# Fitting a helical minibinder to a Brumimicrobium PepSY-like domain

The binder covers a surface near the target's C-terminus, where a short helix and its following loop lie beside exposed strands, mixing hydrophobic side chains with glutamates and accessible backbone. The target is a putative beta-lactamase-inhibitor-like PepSY-like domain-containing protein from Brumimicrobium, and the sequence may represent just one domain of it.

Target: MNTRKIIENTIITTAIGIVILRLKKDKIVYVDTLPEIIKDYVSIHFPEHFIKKAVTYKVGFKRSYKVFLNGKINLKFNNKGKAIEIESGNKLPDSVVPTKLASFVTAYFPENSIVEWELERNAQEIELDNGLELAFDLNGDFINVEK

Starting binder, 74 residues: SEQEIRLQRWKDLLQKLDETEEKYKERLADVEENGGENPEEKKKNLRKSIKKTQKNKGRLRASIKEMEEEIAAQ

Computed backbone of the complex, before any changes:
Amino acid sequence: MNTRKIIENTIITTAIGIVILRLKKDKIVYVDTLPEIIKDYVSIHFPEHFIKKAVTYKVGFKRSYKVFLNGKINLKFNNKGKAIEIESGNKLPDSVVPTKLASFVTAYFPENSIVEWELERNAQEIELDNGLELAFDLNGDFINVEK
Amino acid sequence: SEQEIRLQRWKDLLQKLDETEEKYKERLADVEENGGENPEEKKKNLRKSIKKTQKNKGRLRASIKEMEEEIAAQ
Repeated sequence: MNTRKIIENTIITTAIGIVILRLKKDKIVYVDTLPEIIKDYVSIHFPEHFIKKAVTYKVGFKRSYKVFLNGKINLKFNNKGKAIEIESGNKLPDSVVPTKLASFVTAYFPENSIVEWELERNAQEIELDNGLELAFDLNGDFINVEK
Repeated sequence: SEQEIRLQRWKDLLQKLDETEEKYKERLADVEENGGENPEEKKKNLRKSIKKTQKNKGRLRASIKEMEEEIAAQ
């Protein structure tokens, strides 16, 4: 494959990506315009980090937020300002993971850390630093029962 | 030993994941045969859950194998 063909394919892929981004409803917002509950959450649970970037987007008719901190920490909040997803390359603060989930990990995987947490409609999920993904119900019990 | 206790806990968890996967597969088969409420969305979610369970089982099996090799090397 010659250099011209590689460049053309890259340009076409980039242009398609730009068109897709233009069709997305994600909008960059100033940090000061974020709901106070979101700013408070970051300052309380991630006091040694700062917000690099924030984006607002719609899920159906409800406005949600993506918040990007330094240190590759990414957060999502629903329209009420409740945290629904936390992703990090490192151990999450104990304060952002429900106690029952943290206790399960301490009991079964004492040498591993929780690096991701996500709240879904009827479940919550964590990812460990070894790549394990564990699902729990909304009460924090490990799921042996289906949804 | 602590290693042996942890190994047994992992094997117990693997059995729970086996049971969970079986339940998801049974439910998927039921939706495929009998339909029900919003069957395409249910099937999609069940297939996703089965895939995640299988991925977790694979990783847990690798961890179990690694610990068994460590114990055997003692």

All structures and binding verdicts here come from computed predictions of the interface, not from measurements. Each mutant is built on the best design so far, called the reference, and compared with it. Mutations always refer to the binder.

## Helix 2 and the acidic strands

The first mutant is p.Asn56Phe. Binder Asn56 rests against target Leu132 and Glu133 and hydrogen-bonds to the Glu133 backbone. Given this mutation, the model would expect diminished binding. The mutant cannot be placed reliably on the target, so its contacts are unknown. A plausible cause is that a bulky ring cannot replace the amide's hydrogen bond.

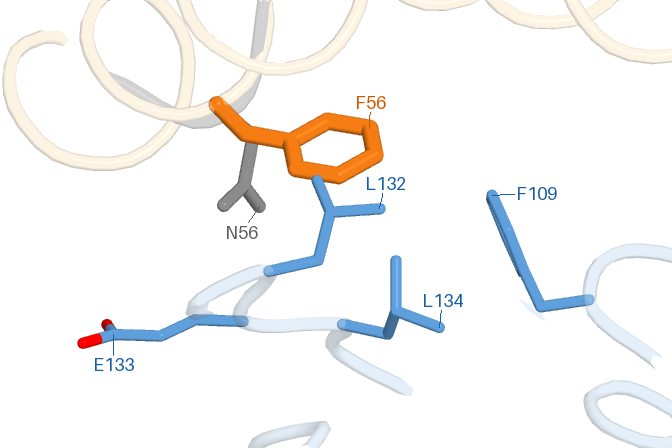
The p.Asn56Phe mutant laid onto the reference pose near target Leu132 and Glu133, with the old side chain gray, the new one orange and target residues blue. Here and below, any dashes link polar atoms that lie close in one sampled model; the discussion ignores those that don't recur across predictions.

Binder Lys52, changed in p.Lys52His, forms a salt bridge with target Glu125. Following the mutation, the complex shows impaired predicted binding. No trustworthy pose emerges. Histidine is shorter and mostly uncharged at neutral pH, so it probably makes a poor partner for the glutamate.

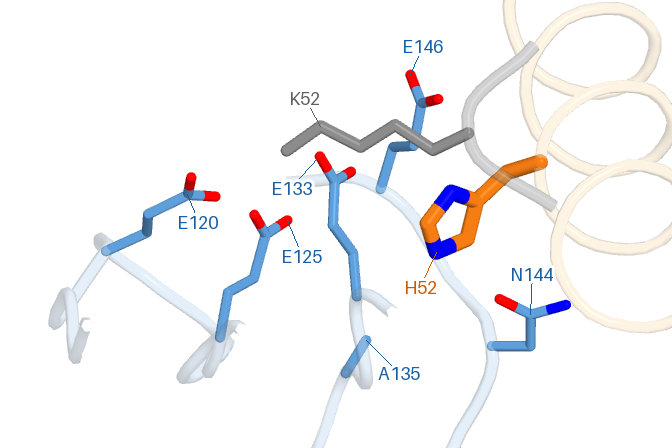
The p.Lys52His site with target Glu125, Glu133 and their neighbours.

## Helix 1 and the aromatic patch

In p.Leu13Glu, the outgoing leucine nestles among target Tyr108, Phe109 and Phe142. For this variant, we'd expect binding to be weaker than the reference's. Its placement is uncertain, but the chemistry suggests a reason: a carboxylate among aromatic rings would give up water without finding a compensating charge.

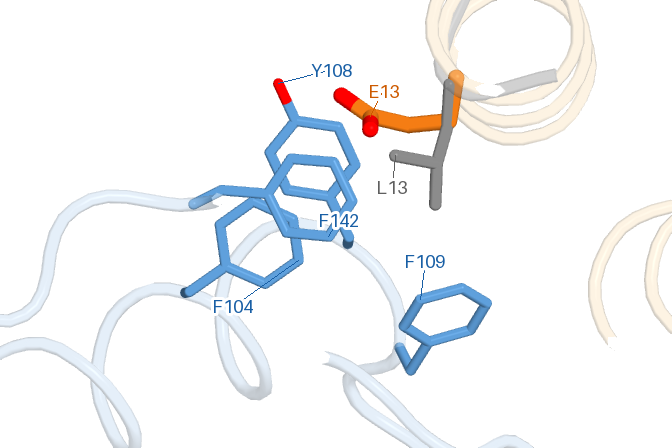
The p.Leu13Glu mutant laid onto the reference pose beside target Phe104, Tyr108, Phe109 and Phe142.

One helical turn away, p.Trp10Met replaces an indole that leans on target Phe109 and hydrogen-bonds to the Tyr108 backbone. Placed in the reference, it shifts predicted binding unfavorably. The model settles on no clear arrangement. Methionine is hydrophobic too, but it lacks the flat face and the NH donor, and either loss could matter.

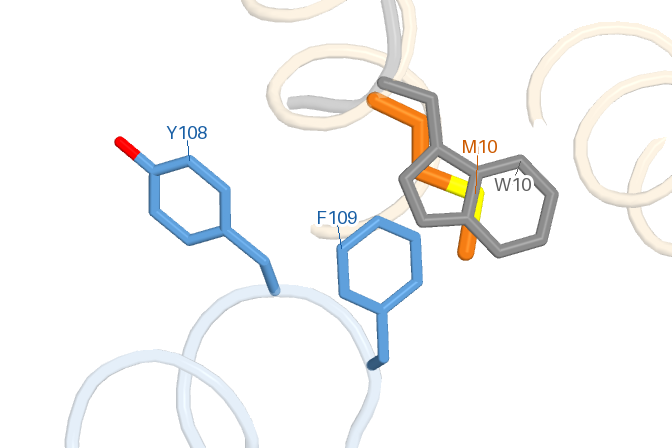
The p.Trp10Met site with target Tyr108 and Phe109.

## The rims of the interface

On helix 2, p.Arg59Gln changes an arginine that lies along target Gly131 and Leu132 and hydrogen-bonds to the Gly131 backbone. Given glutamine here, the model would expect diminished binding. There is no dependable pose to inspect, and the contacts leave the cause open.

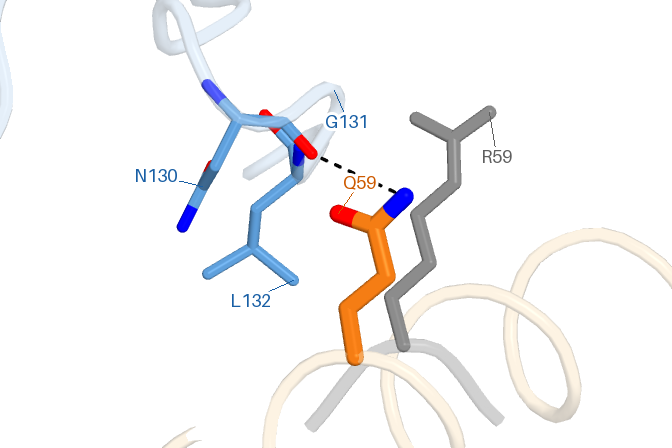
The p.Arg59Gln site with target Asn130, Gly131 and Leu132.

On helix 1, p.Arg9Thr removes an arginine that hydrogen-bonds to the backbone of target Ala107. Following this mutation, the modelled complex shows impaired binding. The binder's position becomes uncertain, and threonine is probably too short to reach that backbone. The design is still unmodified, since none of these mutations is kept.

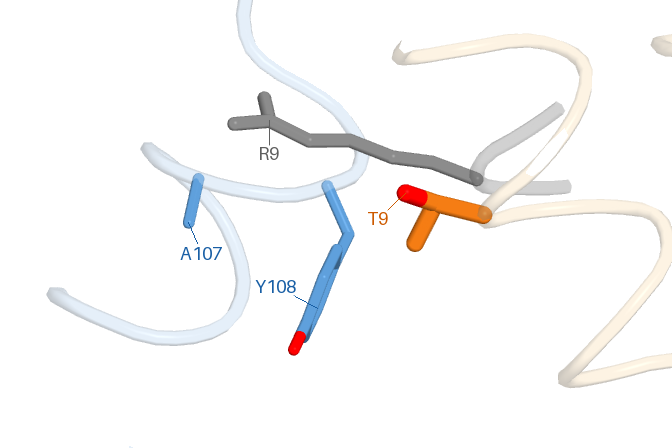
The p.Arg9Thr site with target Ala107 and Tyr108.

Next, p.Arg59Ile puts a branched hydrocarbon in place of the arginine that meets target Gly131 and Leu132. For this variant, we'd expect binding to be much stronger than the reference's. Ile59 gives up the hydrogen bond but fits against target Asn130, Gly131 and Leu132, while binder Tyr24 gains a hydrogen bond to the target's Glu146 backbone. A compact side chain may sit more comfortably against this turn than the longer, more flexible arginine or glutamine. This mutant becomes the reference.

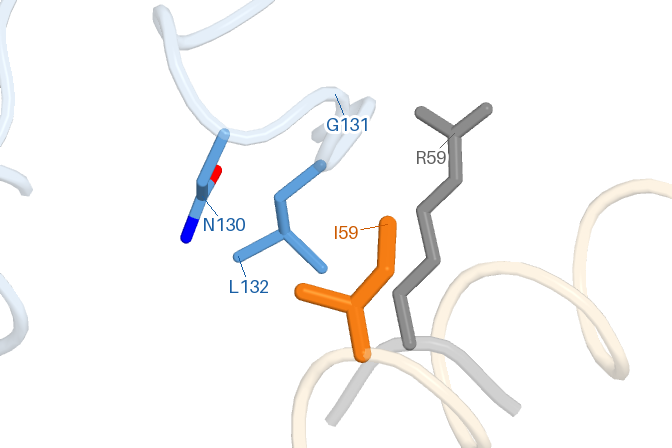
The p.Arg59Ile site with target Asn130, Gly131 and Leu132.

## Around target Phe142 and Asn144

The mutation p.Leu17Phe alters a leucine that touches target Phe142 in the starting design but has no consistent contact in the current reference. When introduced, it shifts predicted binding favorably. Phe17 just grazes target Leu134 and Phe142. The larger ring may fill spare room beside these hydrophobic residues, though such light contact explains the gain only partly. Phe17 joins Ile59 in the reference.

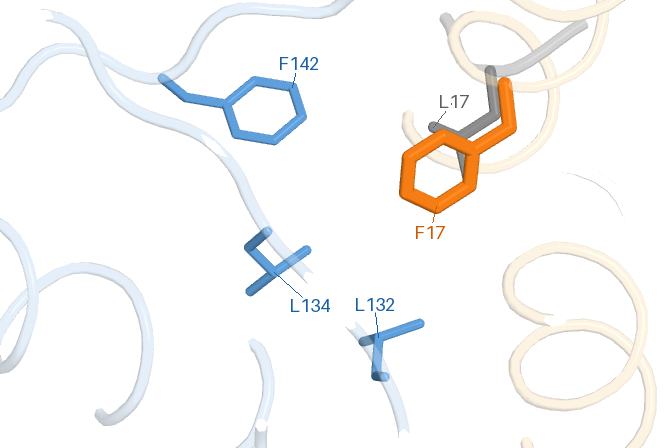
The p.Leu17Phe site with target Leu132, Leu134 and Phe142.

Its neighbour Lys16 rests on target Asn144, and p.Lys16Ala trims that side chain to a methyl group. Given the mutation, the model would expect essentially unaltered binding. Ala16 only brushes Asn144, which suggests that the lysine's length and charge contribute little. The reference keeps lysine.

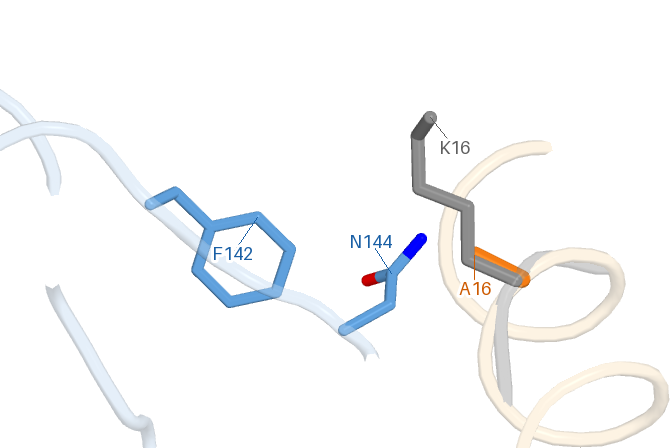
The p.Lys16Ala site with target Phe142 and Asn144.

## Target Leu132 and its surroundings

With Phe17 present, p.Ile59Arg restores the original residue in place of the isoleucine lying against target Asn130, Gly131 and Leu132. Following this reversion, the complex shows impaired predicted binding. Arg59 hydrogen-bonds to the Asn130 backbone and touches Gly131 and Leu132, while binder Lys16 loses contact with target Asn144. The hydrogen bond apparently fails to make up for a poorer fit, so Ile59 stays.

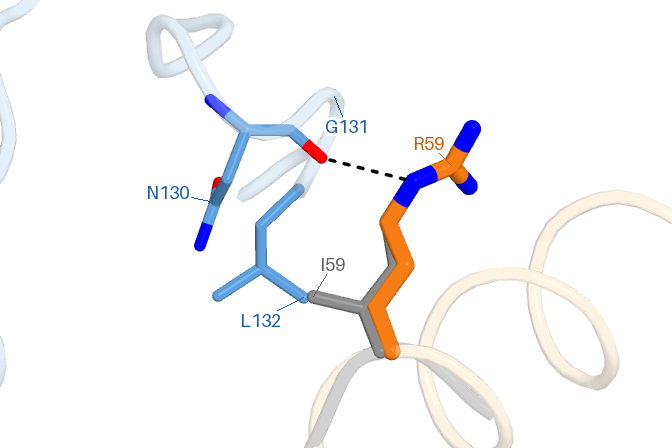
The p.Ile59Arg site with target Asn130, Gly131 and Leu132.

Next door, p.Leu60Lys replaces a leucine that presses against target Phe109. For this variant, we'd expect binding to be far weaker than the reference's. The model no longer finds a convincing way to dock it. The likely problem is a positive charge introduced where the two hydrophobic surfaces meet.

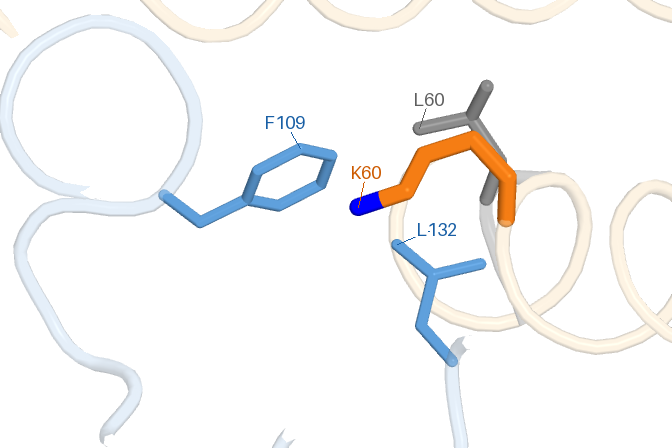
The p.Leu60Lys site with target Phe109 and Leu132.

## Contacts across both helices

In p.Lys16Val, the lysine resting on target Asn144 gives way to a short, branched residue. Placed in the reference, valine leaves predicted binding about where it was. Val16 maintains the Asn144 contact. Together with the alanine result, this suggests a tolerant position, and the reference is unchanged.

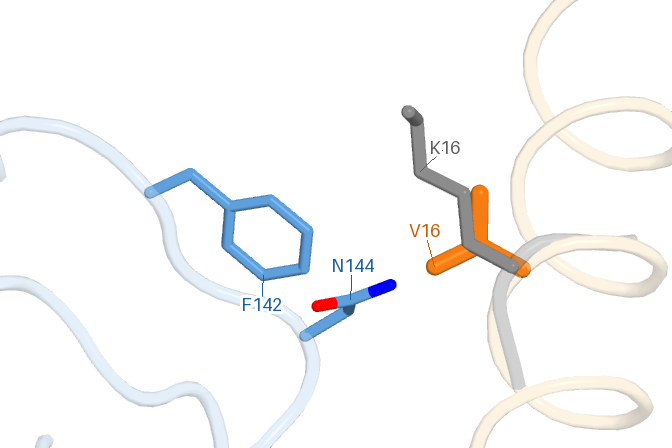
The p.Lys16Val site with target Phe142 and Asn144.

On helix 2, p.Asn56Lys replaces the asparagine that now touches target Leu132 and hydrogen-bonds to the Glu133 backbone. Given this mutation, the model would expect diminished binding. Lys56 lies against both residues but lacks the hydrogen bond. Binder Lys52 also stops resting on Glu133, and Ile59 loses target Asn130. As with phenylalanine, a larger side chain seems a poor substitute for the small amide, even with a charge that complements the nearby glutamate. Asn56 stays.

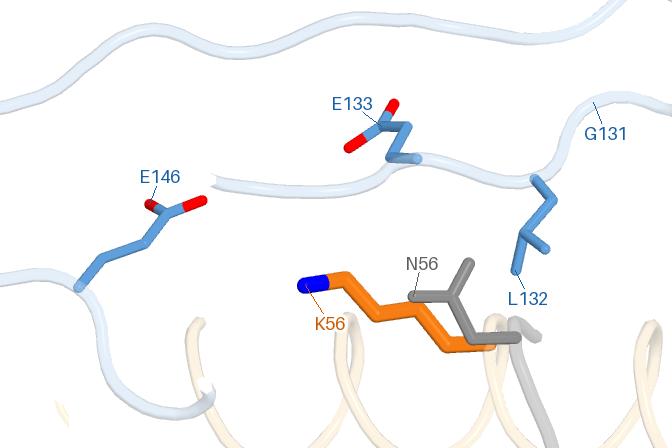
The p.Asn56Lys site with target Gly131, Leu132, Glu133 and Glu146.

Back on helix 1, p.Thr20Gly removes a side chain that hydrogen-bonds to the backbone of target Asn144. Following the mutation, the modelled complex shows improved binding. Gly20 itself only skims Asn144 and Val145, but binder Lys16 and Phe17 now settle against target Phe142, and Lys16 gains a backbone hydrogen bond with Asn144. Glycine usually costs helix stability, yet here the lack of a side chain probably lets the helix lie closer. Gly20 enters the reference.

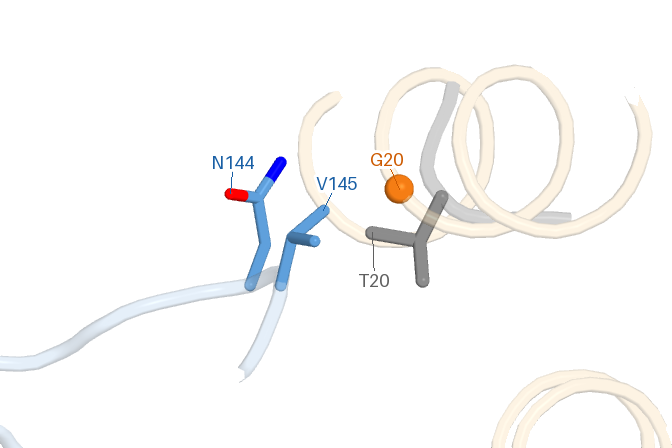
The p.Thr20Gly site with target Asn144 and Val145.

The mutation p.Leu60Phe exchanges the leucine on target Phe109 for an aromatic residue. For this variant, we'd expect binding to be weaker than the reference's. Phe60 touches both Phe109 and Leu132, while binder Leu13 gains contact with target Phe104 and Phe17 with target Leu134. These added contacts do not explain the decline, though the ring may fit less comfortably than leucine. Leu60 is retained.

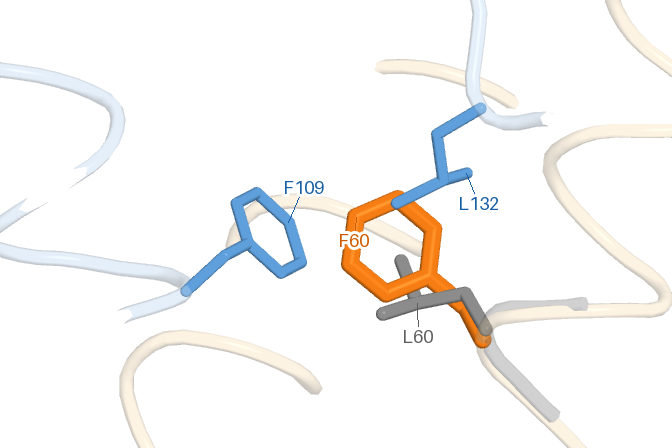
The p.Leu60Phe site with target Phe109 and Leu132.

In p.Ile59Asn, a polar residue of similar size replaces the isoleucine against target Asn130, Gly131 and Leu132. Placed in the reference, it leaves predicted binding roughly where it was. Asn59 hydrogen-bonds to the Asn130 backbone and still touches Leu132. Since isoleucine beats arginine, and arginine beats glutamine on the starting design, a short side chain may matter more here than hydrophobicity. The reference keeps Ile59.

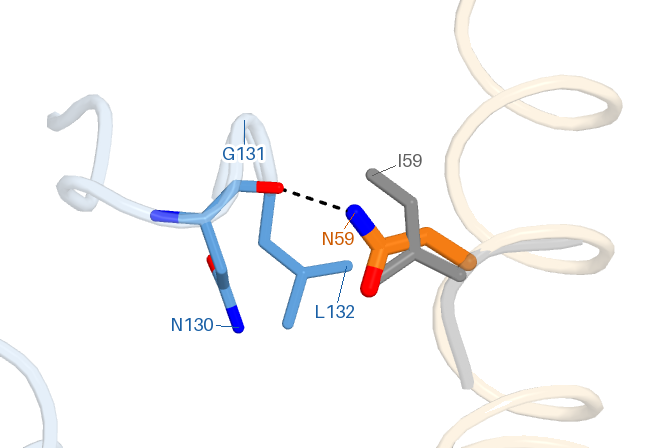
The p.Ile59Asn site with target Asn130, Gly131 and Leu132.

## Helix 1 along target Val145

The mutation p.Gly20Pro replaces the glycine that lightly meets target Asn144 and Val145. Given proline, the model would expect diminished binding. Pro20 makes fuller contact with both, but binder Lys16 and Phe17 lose target Phe142, and binder Lys23 loses Val145. Like threonine, proline may hold the helix away from the surface, and its missing backbone NH could also distort the helix. Gly20 stays.

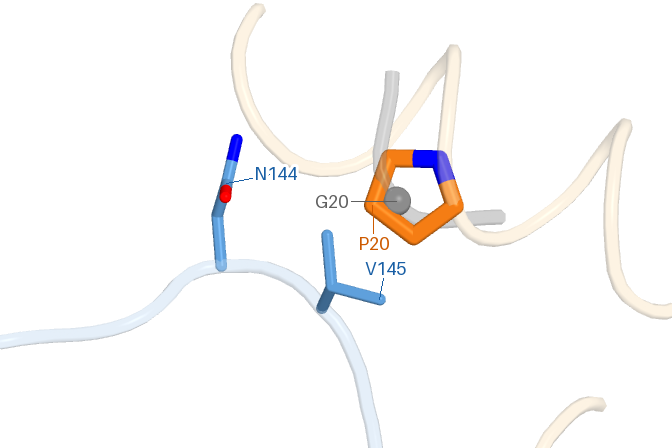
The p.Gly20Pro site with target Asn144 and Val145.

One turn along, p.Lys23Arg changes a lysine that lies against target Val145. Following the mutation, the complex shows essentially unchanged predicted binding. Arg23 keeps that contact, presumably because both residues offer the valine a similar hydrocarbon stem. Lys23 remains in the reference.

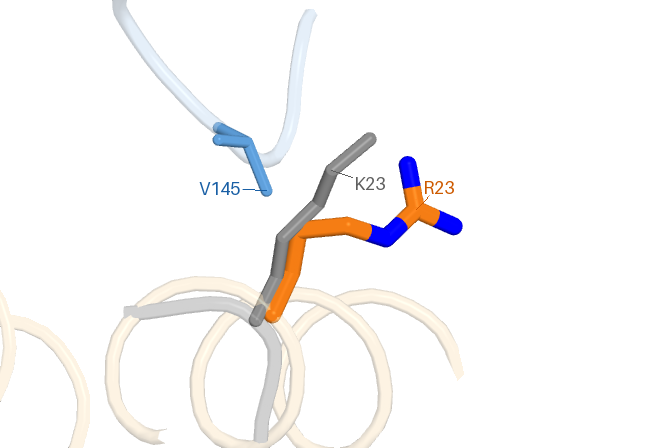
The p.Lys23Arg site with target Val145.

## What this surface asks of a binder

The best design overall carries p.Leu17Phe, p.Thr20Gly and p.Arg59Ile. Its interface is modelled with confidence, and its predicted binding is far better than the starting design's.

Final binder: SEQEIRLQRWKDLLQKFDEGEEKYKERLADVEENGGENPEEKKKNLRKSIKKTQKNKGILRASIKEMEEEIAAQ

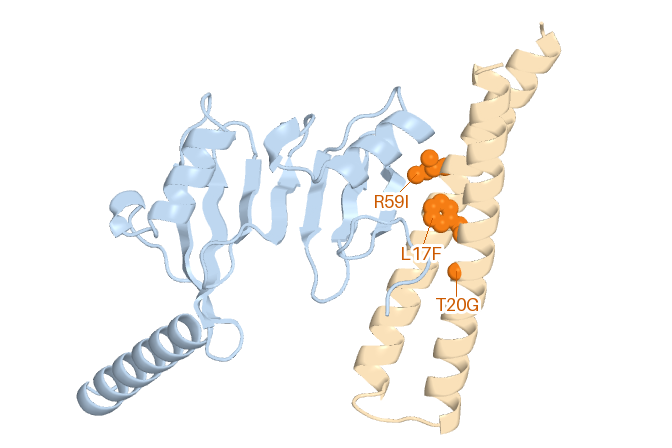
The whole final complex, with the target pale blue, the binder pale orange and the side chains that differ from the start shown as orange spheres.

The predictions favor a hydrophobic centre over target Phe109 and Phe142, supplied by binder Trp10, Leu13, Phe17 and Leu60. Size seems to matter, since phenylalanine is preferred to leucine at 17 but the reverse holds at 60.

Around that centre, they favor polar groups that reach the target's backbone: Arg9 to Ala107, Trp10 to Tyr108 and Asn56 to Glu133. Binder Lys52 pairs with the target's Glu125 and Glu133. In the final model, binder Lys55 also pairs with Glu133, and Tyr24 and Arg27 bond to the Glu146 backbone, although these three positions are untested.

Where the binder passes close to the target, compact residues are preferred: glycine at 20, and isoleucine or asparagine at 59. Position 16 tolerates lysine, alanine or valine, at least before Gly20 is introduced, and 23 accepts lysine or arginine.

The predictions argue against charges at 13 or 60, larger residues at 56, long ones at 59, proline at 20, and shortening Arg9, Trp10 or Lys52. An extra contact or hydrogen bond is worth judging by how the rest of the interface fits around it.